Biochemist: The target is a DUF2218 domain-containing protein from Actinomycetes: MTTHKTTLRSHADVSTPRGERWRKQLASHLGRRCEVVHDDDTITLLLAGGACAMTYDDTALHLAATGPDEGALSQVRHVIAVHLERFAADEGLHVVWDRA

The starting nanobody, numbered sequentially rather than by an antibody scheme, is: QVQLQESGGGLVQPGGSLRLSCAASGSIASFDNMGWYRQPPGKQREWVATIFSNGRKIYADSVKGRFAISRDNAKNTVYLQMNDLKPEDTAVYYCNAFEDLRTSWGQGTQVTVSS

Folding the sequences together gives this model.
Amino acid sequence: MTTHKTTLRSHADVSTPRGERWRKQLASHLGRRCEVVHDDDTITLLLAGGACAMTYDDTALHLAATGPDEGALSQVRHVIAVHLERFAADEGLHVVWDRA
Amino acid sequence: QVQLQESGGGLVQPGGSLRLSCAASGSIASFDNMGWYRQPPGKQREWVATIFSNGRKIYADSVKGRFAISRDNAKNTVYLQMNDLKPEDTAVYYCNAFEDLRTSWGQGTQVTVSS
């Protein structure tokens, strides 16, 4: 993917005091079937022809999804949200995506 | 491994309708999502529509209001109903499925809208 081509972007800030836990669980579970890239404070999952970068702070898990078209971006968003919401069902988390 | 087979393509006049089918070798209820892409002559493949496991559907702006994606879990089949077809809808239509973080593609079916 070149940096000069159109890349669609979407982000979500998921309120949770357990961002590290949820990021670790997403990376561990999904990493069985996709490439996981670790770079300093960021873990990025490469899936569905796109990617989702994950960071966190004390109050939120930050998700940054990218893809080359709406279909790929939507697949990335859907897979991340479904798994996170399932893992954190007792916490009642819902991922709301914003178009950048 | 999921095998996908498209059918229902053909030649149709502008304003006509076609229904594409995509039969899957496995249970589609377990897929994260399935969808349709198309490749017009001499152009890049472009996304058309996606249906998710929870039933949510999304469409490219160019087909909203004219195309409808649906699925029949009992038949392990996803459909694309295409209404009010235009010459610019001419393309090879590909079904895809996203399961276990892998994308599977069908072989494609030709749709030609000729005035």
């Amino acid at each position: 993917m070149t940096t000069h081509k159109t890349t669609l972007r979407s982000h979500a800030d998921v309120s949770t005091p357990r961002g590290e836990r949820w990021r670790k669980q997403l990376a561990s579970h999904l990493g069985r079937r996709c490439e996981v890239v670790h770079d300093d404070d960021t873990i990025t999952l490469l899936l569905a022809g796109g990617a989702c970068a994950m960071t966190y702070d004390d109050t939120a898990l930050h998700l940054a999804a990218t893809g080359p078209d709406e279909g790929a971006l939507s697949q990335v968003r859907h897979v991340i949200a479904v798994h996170l919401e399932r893992f954190a069902a007792d916490e009642g988390l819902h991922v709301v995506w914003d178009r950048a | 491994q999921v095998q996908l087979q498209e059918s229902g393509g053909g030649l149709v006049q502008p304003g006509g309708s076609l229904r594409l089918s995509c039969a899957a070798s496995g249970s589609i209820a377990s897929f994260d999502n399935m969808g349709w892409y198309r490749q017009p002559p001499g152009k890049q493949r472009e996304w058309v529509a996606t249906i998710f496991s929870n039933g949510r559907k999304i469409y490219a702006d160019s087909v909203k209001g004219r195309f409808a994606i649906s699925r029949d879990n009992a038949k392990n089949t996803v459909y694309l109903q295409m209404n009010d077809l235009k010459p610019e809808d001419t393309a090879v239509y590909y079904c895809n499925a996203f399961e276990d973080l892998r994308t599977s593609w069908g072989q494609g079916t030709q749709v030609t809208v000729s005035s």

Structural biologist: All the structures and binding effects here are computed predictions, not laboratory measurements.

Biochemist: Binder Asn33 hydrogen-bonds to target Gln75, which binder Asn96 grazes. Binder Phe52 rests on target Ser74 and His78, and Phe98 on target Ala48, Gln75 and Val79. Suppose someone swaps in N33K, F52W, N96W and F98I. Is that an upgrade?

Structural biologist: No, a large predicted downgrade, with no reliable placement on the target. Three enlarged side chains may crowd the interface, but their effects can't be separated. The starting design stays.

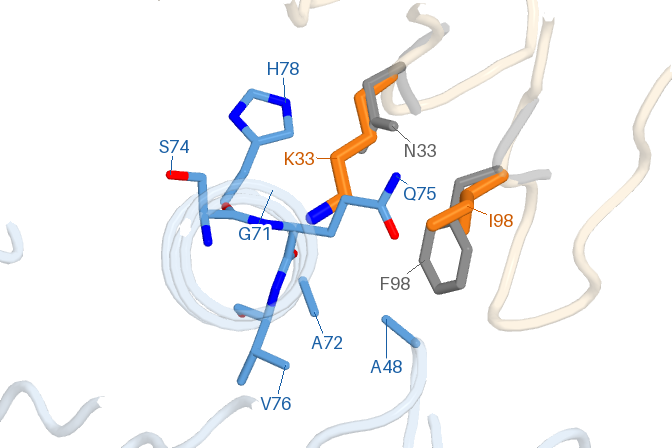
N33K and F98I overlaid on the earlier pose, with old side chains gray, new ones orange, and target residues, including Ala48, Gln75 and His78, blue. These views use one predicted model apiece and draw its polar contacts as dashes; only those that persist from model to model count as bonds in the text.

Biochemist: I'm curious whether N33S alone, shortening the CDR1 residue that lies against target Gln75, holds the target more firmly.

Structural biologist: Yes, far more firmly in the model, and it becomes the running best. Ser33 keeps the hydrogen bond with less bulk, which may be what lets binder Phe52 settle against target Gln75 too.

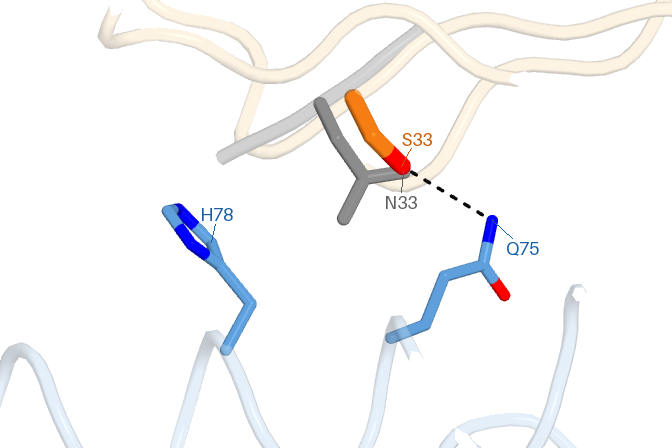
N33S beside target Gln75 and His78.

Biochemist: Binder Asn54 brushes target His78, and binder Arg102 sits near the similarly charged target Arg33. What is expected from N54K with R102S?

Structural biologist: Probably diminished binding, so neither is kept. Neither new residue makes a lasting contact. Binder Asp32 gains target His78 and Leu101 gains target Leu47, but binder Phe52 loses its packing on target Gln75 and His78, and Asp100 on target Arg33. Those losses may outweigh any relief from repulsion.

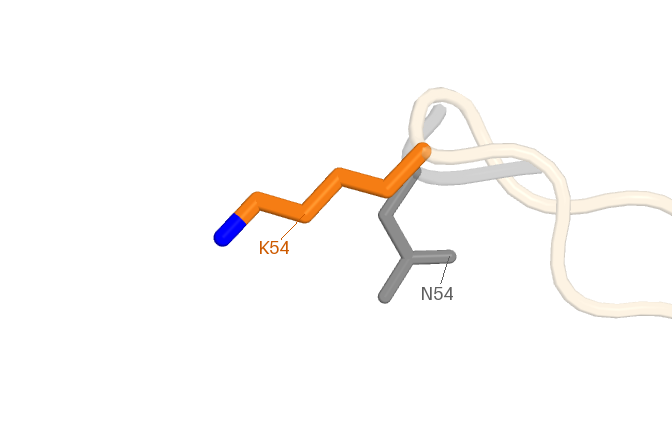
N54K, with the old binder overlaid on the new pose and no target residue close enough to draw.

Biochemist: Binder Arg56 and Thr103 have no consistent partners on the target. R56D with T103F: good idea or bad?

Structural biologist: Good idea; predicted affinity rises, and both carry forward. Phe103 in CDR3 now leans on target Ala48, while binder Asp56 still has no partner. The added nonpolar contact is a plausible reason, though the charge reversal could contribute.

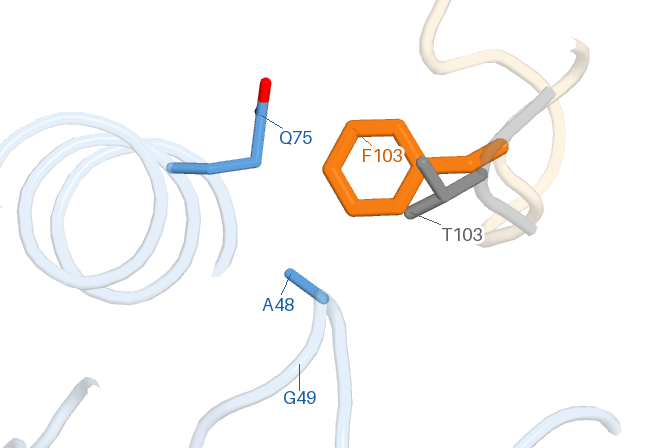
T103F beside target Ala48, Gly49 and Gln75.

Biochemist: Binder Asp32, in CDR1, hydrogen-bonds to target Gln75 and His78. How do you rate D32T?

Structural biologist: Very harmful, the prediction says, so Asp32 stays. Threonine loses both bonds and only skims target His78. Its short, neutral side chain apparently can't replace a carboxylate that accepts hydrogen bonds from several directions.

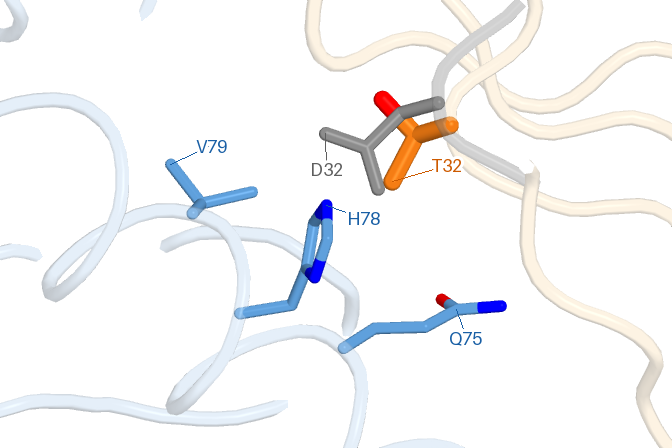
D32T beside target Gln75, His78 and Val79.

Biochemist: Binder Ser33, Phe52 and Phe98 surround target Gln75, while binder Leu101 nestles against target Leu30, Arg33, Cys34 and Val79. Are S33N, F52M, F98G and L101F together expected to increase affinity?

Structural biologist: No, a large decrease is expected, and the mutant is dropped. Its position on the target is uncertain. Removing two contacting rings and restoring the less favored Asn33 could both hurt.

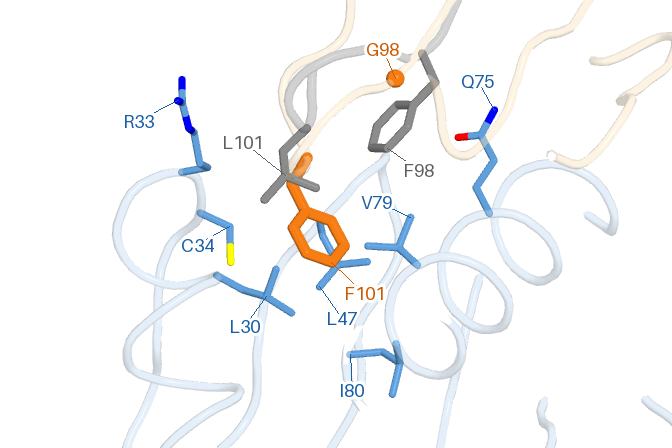
L101F and F98G near target Leu30, Arg33, Gln75 and Val79.

Biochemist: Binder Phe52, in CDR2, covers target Ser74, Gln75 and His78. Would swapping in just F52G be an upgrade?

Structural biologist: No, a steep computed downgrade, so the running best stands. No convincing complex emerges, suggesting that this design relies on the ring's packing against the target helix.

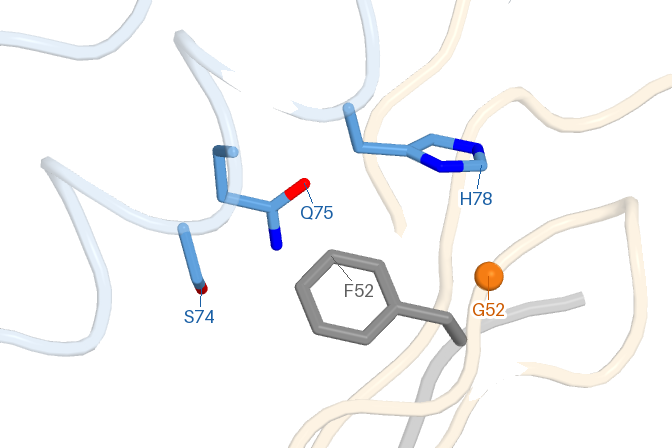
F52G beside target Ser74, Gln75 and His78.

Biochemist: Binder Asp32 bonds to target Gln75 and His78, and binder Thr50 just reaches target Gly71. Does D32T with T50A bind more firmly than the running best?

Structural biologist: No, much less firmly by prediction, and neither stays. Thr32 rests on target His78 without the hydrogen bonds, and Ala50 has no stable contact. Given its showing alone, D32T could explain the drop.

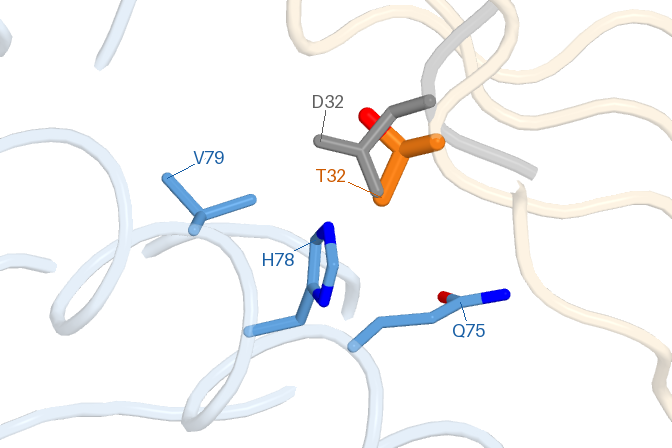
D32T near target Gln75, His78 and Val79.

Biochemist: Binder Phe31 has no regular partner, Thr50 grazes target Gly71, Phe52 covers target Ser74, Gln75 and His78, and Ile58 skims target Glu70, Gly71 and Ser74. What is the expected outcome of F31L, T50S, F52G and I58M?

Structural biologist: Probably improved binding, and all four enter the running best. The pose shifts. Ser50 hydrogen-bonds to target His78, and Met58 lies along target Ser74, Arg77 and His78. Leu31 lightly touches target Arg86, as Gly52 does target His78 and Val82.

Elsewhere, binder Asp32 gains a hydrogen bond to target His83, Ser33 meets target His78, framework Trp47 trades target Asp69 for Ser74, and Phe103 leaves target Ala48. So a mutation that is costly alone can be accommodated in company. Perhaps losing the ring permits a new fit that serine and flexible methionine support, but no one mutation can take the credit.

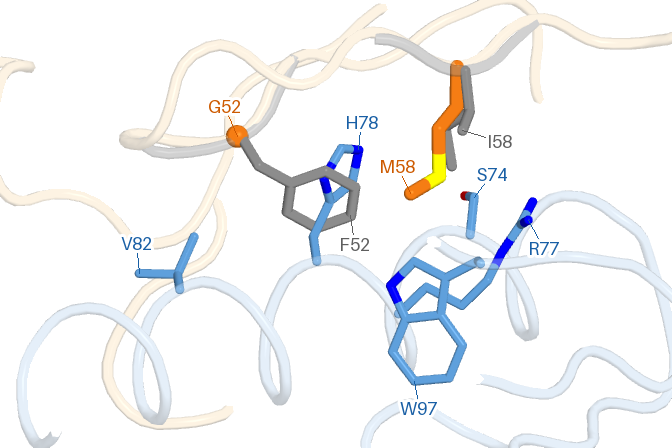
I58M and F52G near target Ser74, Arg77, His78 and Val82, with the old binder overlaid on the new pose.

Biochemist: Alongside those Ser50 and Met58 contacts, binder Ser53 now hydrogen-bonds to target Arg86, and Asp56 sits near the similarly charged target Glu85. S50T, S53R, D56R and M58I: good idea or bad?

Structural biologist: Bad idea; modelled binding drops sharply, without a dependable pose, and none is kept. Arg56 might suit target Glu85, but Arg53 could repel target Arg86, and the two reversions may undo the hold on target His78.

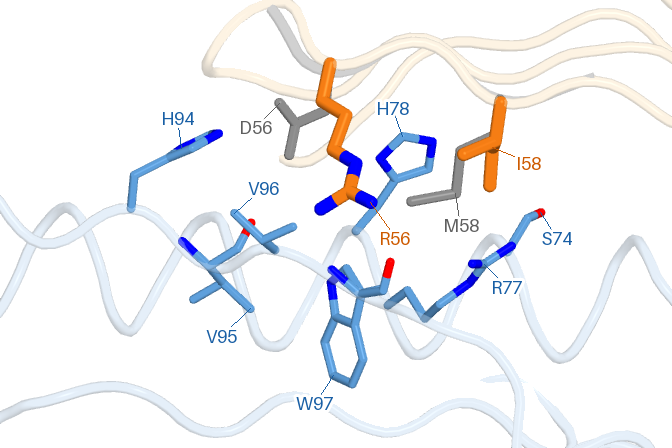
D56R and M58I overlaid on the earlier pose, near target Ser74, Arg77, His78 and Trp97.

Biochemist: Binder Ser50 and Gly52 adjoin target His78, Leu101 contacts target Arg33, Cys34 and Leu47, and Phe103 rests on target Gln75. Rate S50R, G52K, L101I and F103H.

Structural biologist: Most likely very harmful, so the running best holds. The model can't place this mutant with confidence. Long, positive side chains may not fit where serine and glycine sit, although the CDR3 mutations could also matter.

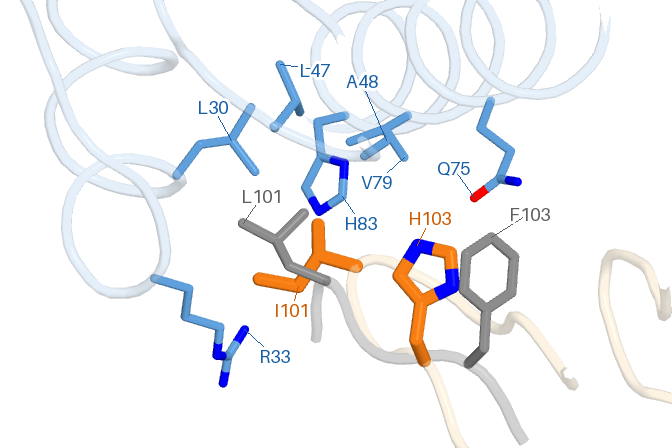
L101I and F103H near target Arg33, Leu47, Ala48 and Gln75.

Biochemist: Binder Asn54 lies against target Val82 and Glu85, hydrogen-bonding to the latter. Is N54H expected to increase affinity?

Structural biologist: No, a decrease is expected, so Asn54 stays. Histidine touches target Ala81 as well as Val82 and Glu85, but loses the hydrogen bond. Broader contact seems a poor exchange for a well-placed amide.

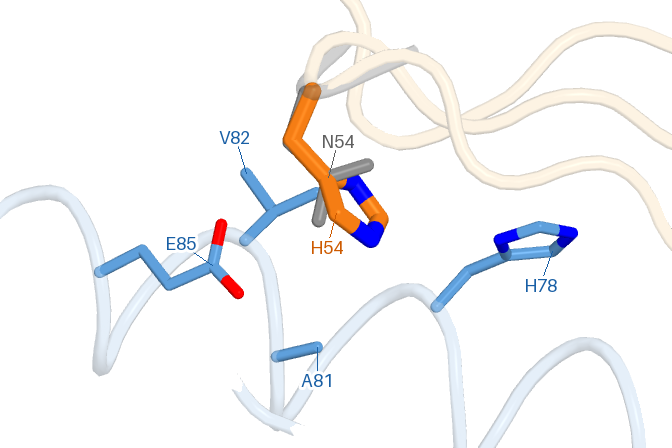
N54H beside target His78, Ala81, Val82 and Glu85.

Biochemist: Binder Asp32 bonds to target His83 and forms a salt bridge with target Arg86, while Met58 spans target Ser74, Arg77 and His78. Suppose D32R and M58F go in. An upgrade?

Structural biologist: No, a major predicted downgrade, and both are discarded. The binding geometry is unresolved, but arginine would plausibly turn the salt bridge into repulsion, and a rigid ring may fit less readily than methionine.

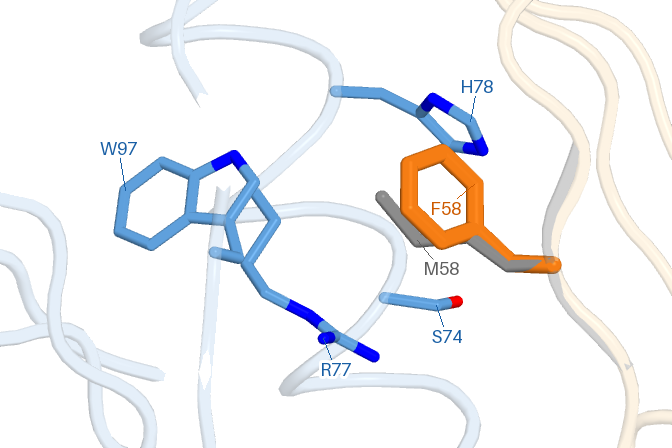
M58F overlaid on the earlier pose, near target Ser74, Arg77, His78 and Trp97.

Biochemist: Binder Ala29 makes no persistent contact, and Ser50 bonds to target His78. I wonder whether A29Y with S50Q leaves the target more firmly bound.

Structural biologist: No, far less firmly as modelled, so neither carries forward. Tyr29 finds no partner, and Gln50 lies against target Gln75 instead of bonding to His78. Binder Asp32 loses its bond to target His83, Ser33 its packing on target His78, and Asn54 its packing on target Val82. There are gains too: a backbone hydrogen bond links binder Asp32 with target His78, and Phe103 regains target Ala48. The longer glutamine may disturb the fit, though it isn't tested alone.

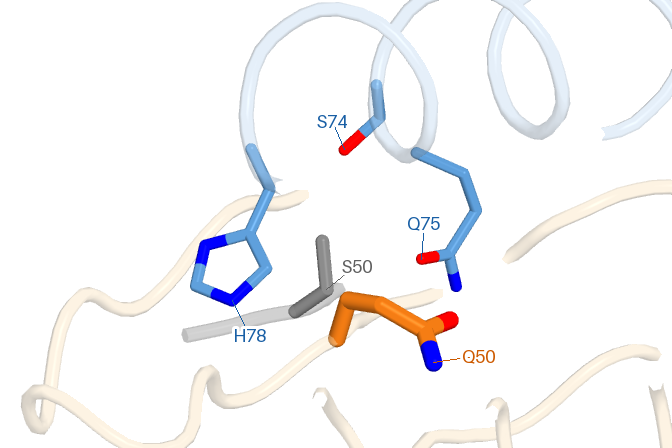
S50Q beside target Ser74, Gln75 and His78.

Biochemist: Binder Asp32, Ser33, Ser50 and Ser53 hydrogen-bond to target His83, Gln75, His78 and Arg86, respectively. What should I expect from D32Y, S33H, S50H and S53Y?

Structural biologist: Greatly diminished binding is predicted, with no trustworthy arrangement of the complex. Rings in place of these small polar groups probably cause crowding and disrupt the bonding network. The running best is unchanged.

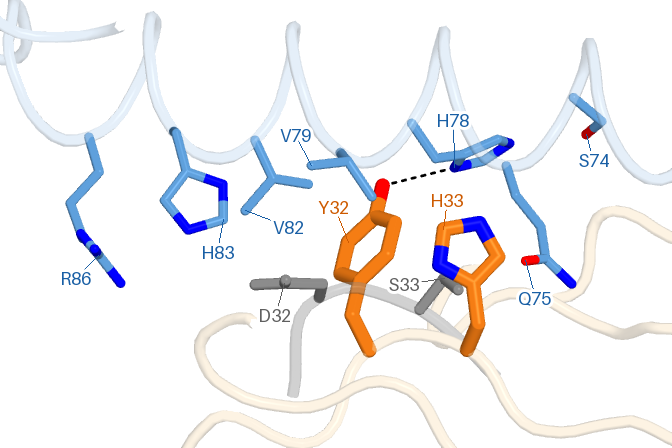
D32Y and S33H near target Gln75, His78, His83 and Arg86.

Biochemist: Binder Asn54 engages target Val82 and Glu85, and Leu101 tucks against target Arg33, Cys34 and Leu47. N54S with L101R: good idea or bad?

Structural biologist: Bad idea; computed binding falls steeply, no clear pose emerges, and both are dropped. Serine may be too short to reach target Glu85, while arginine would put charge on a largely nonpolar patch beside target Arg33.

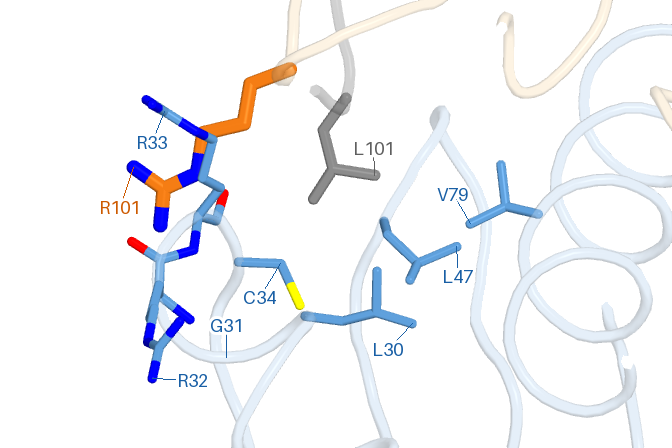
L101R overlaid on the earlier pose, near target Leu30, Arg33, Cys34 and Leu47.

Biochemist: Which design comes out best overall?

Structural biologist: The one carrying F31L, N33S, T50S, F52G, R56D, I58M and T103F. It has a confidently modelled interface and is predicted to bind far better than the start: QVQLQESGGGLVQPGGSLRLSCAASGSIASLDSMGWYRQPPGKQREWVASIGSNGDKMYADSVKGRFAISRDNAKNTVYLQMNDLKPEDTAVYYCNAFEDLRFSWGQGTQVTVSS

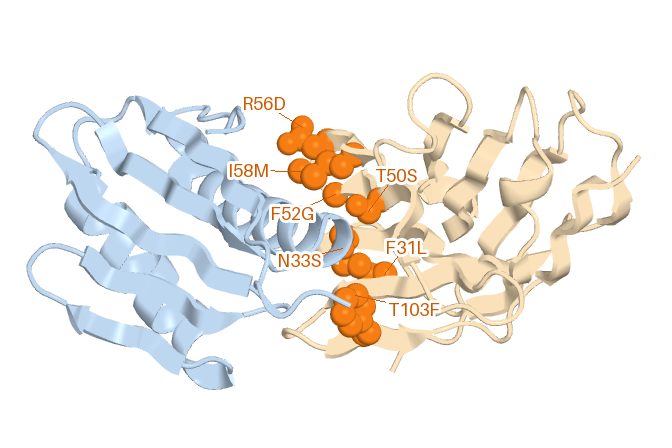
The whole final complex, with the target pale blue, the binder pale orange, and side chains that differ from the start as orange spheres.

Biochemist: So what does this target want from a binder?

Structural biologist: The predictions favor compact polar side chains along its helix: binder Asp32 for target His83 and Arg86, Asn54 for target Glu85, and serines at 33, 50 and 53 for target Gln75, His78 and Arg86.

Around those, they favor nonpolar packing: binder Trp47 on target Glu70, Gly71 and Ser74; Met58 on target Ser74, Arg77 and His78; Phe98 on target Ala48, Gln75 and Val79; Phe103 on target Gln75; and Leu101 on target Arg33, Cys34 and Leu47.

Single mutations argue against giving up the hydrogen bonds of binder Asp32 or Asn54, or removing Phe52 without accompanying changes. Less directly, the combined mutants argue against bulk at binder positions 33 and 50, and against positive charge facing target Arg33 or Arg86.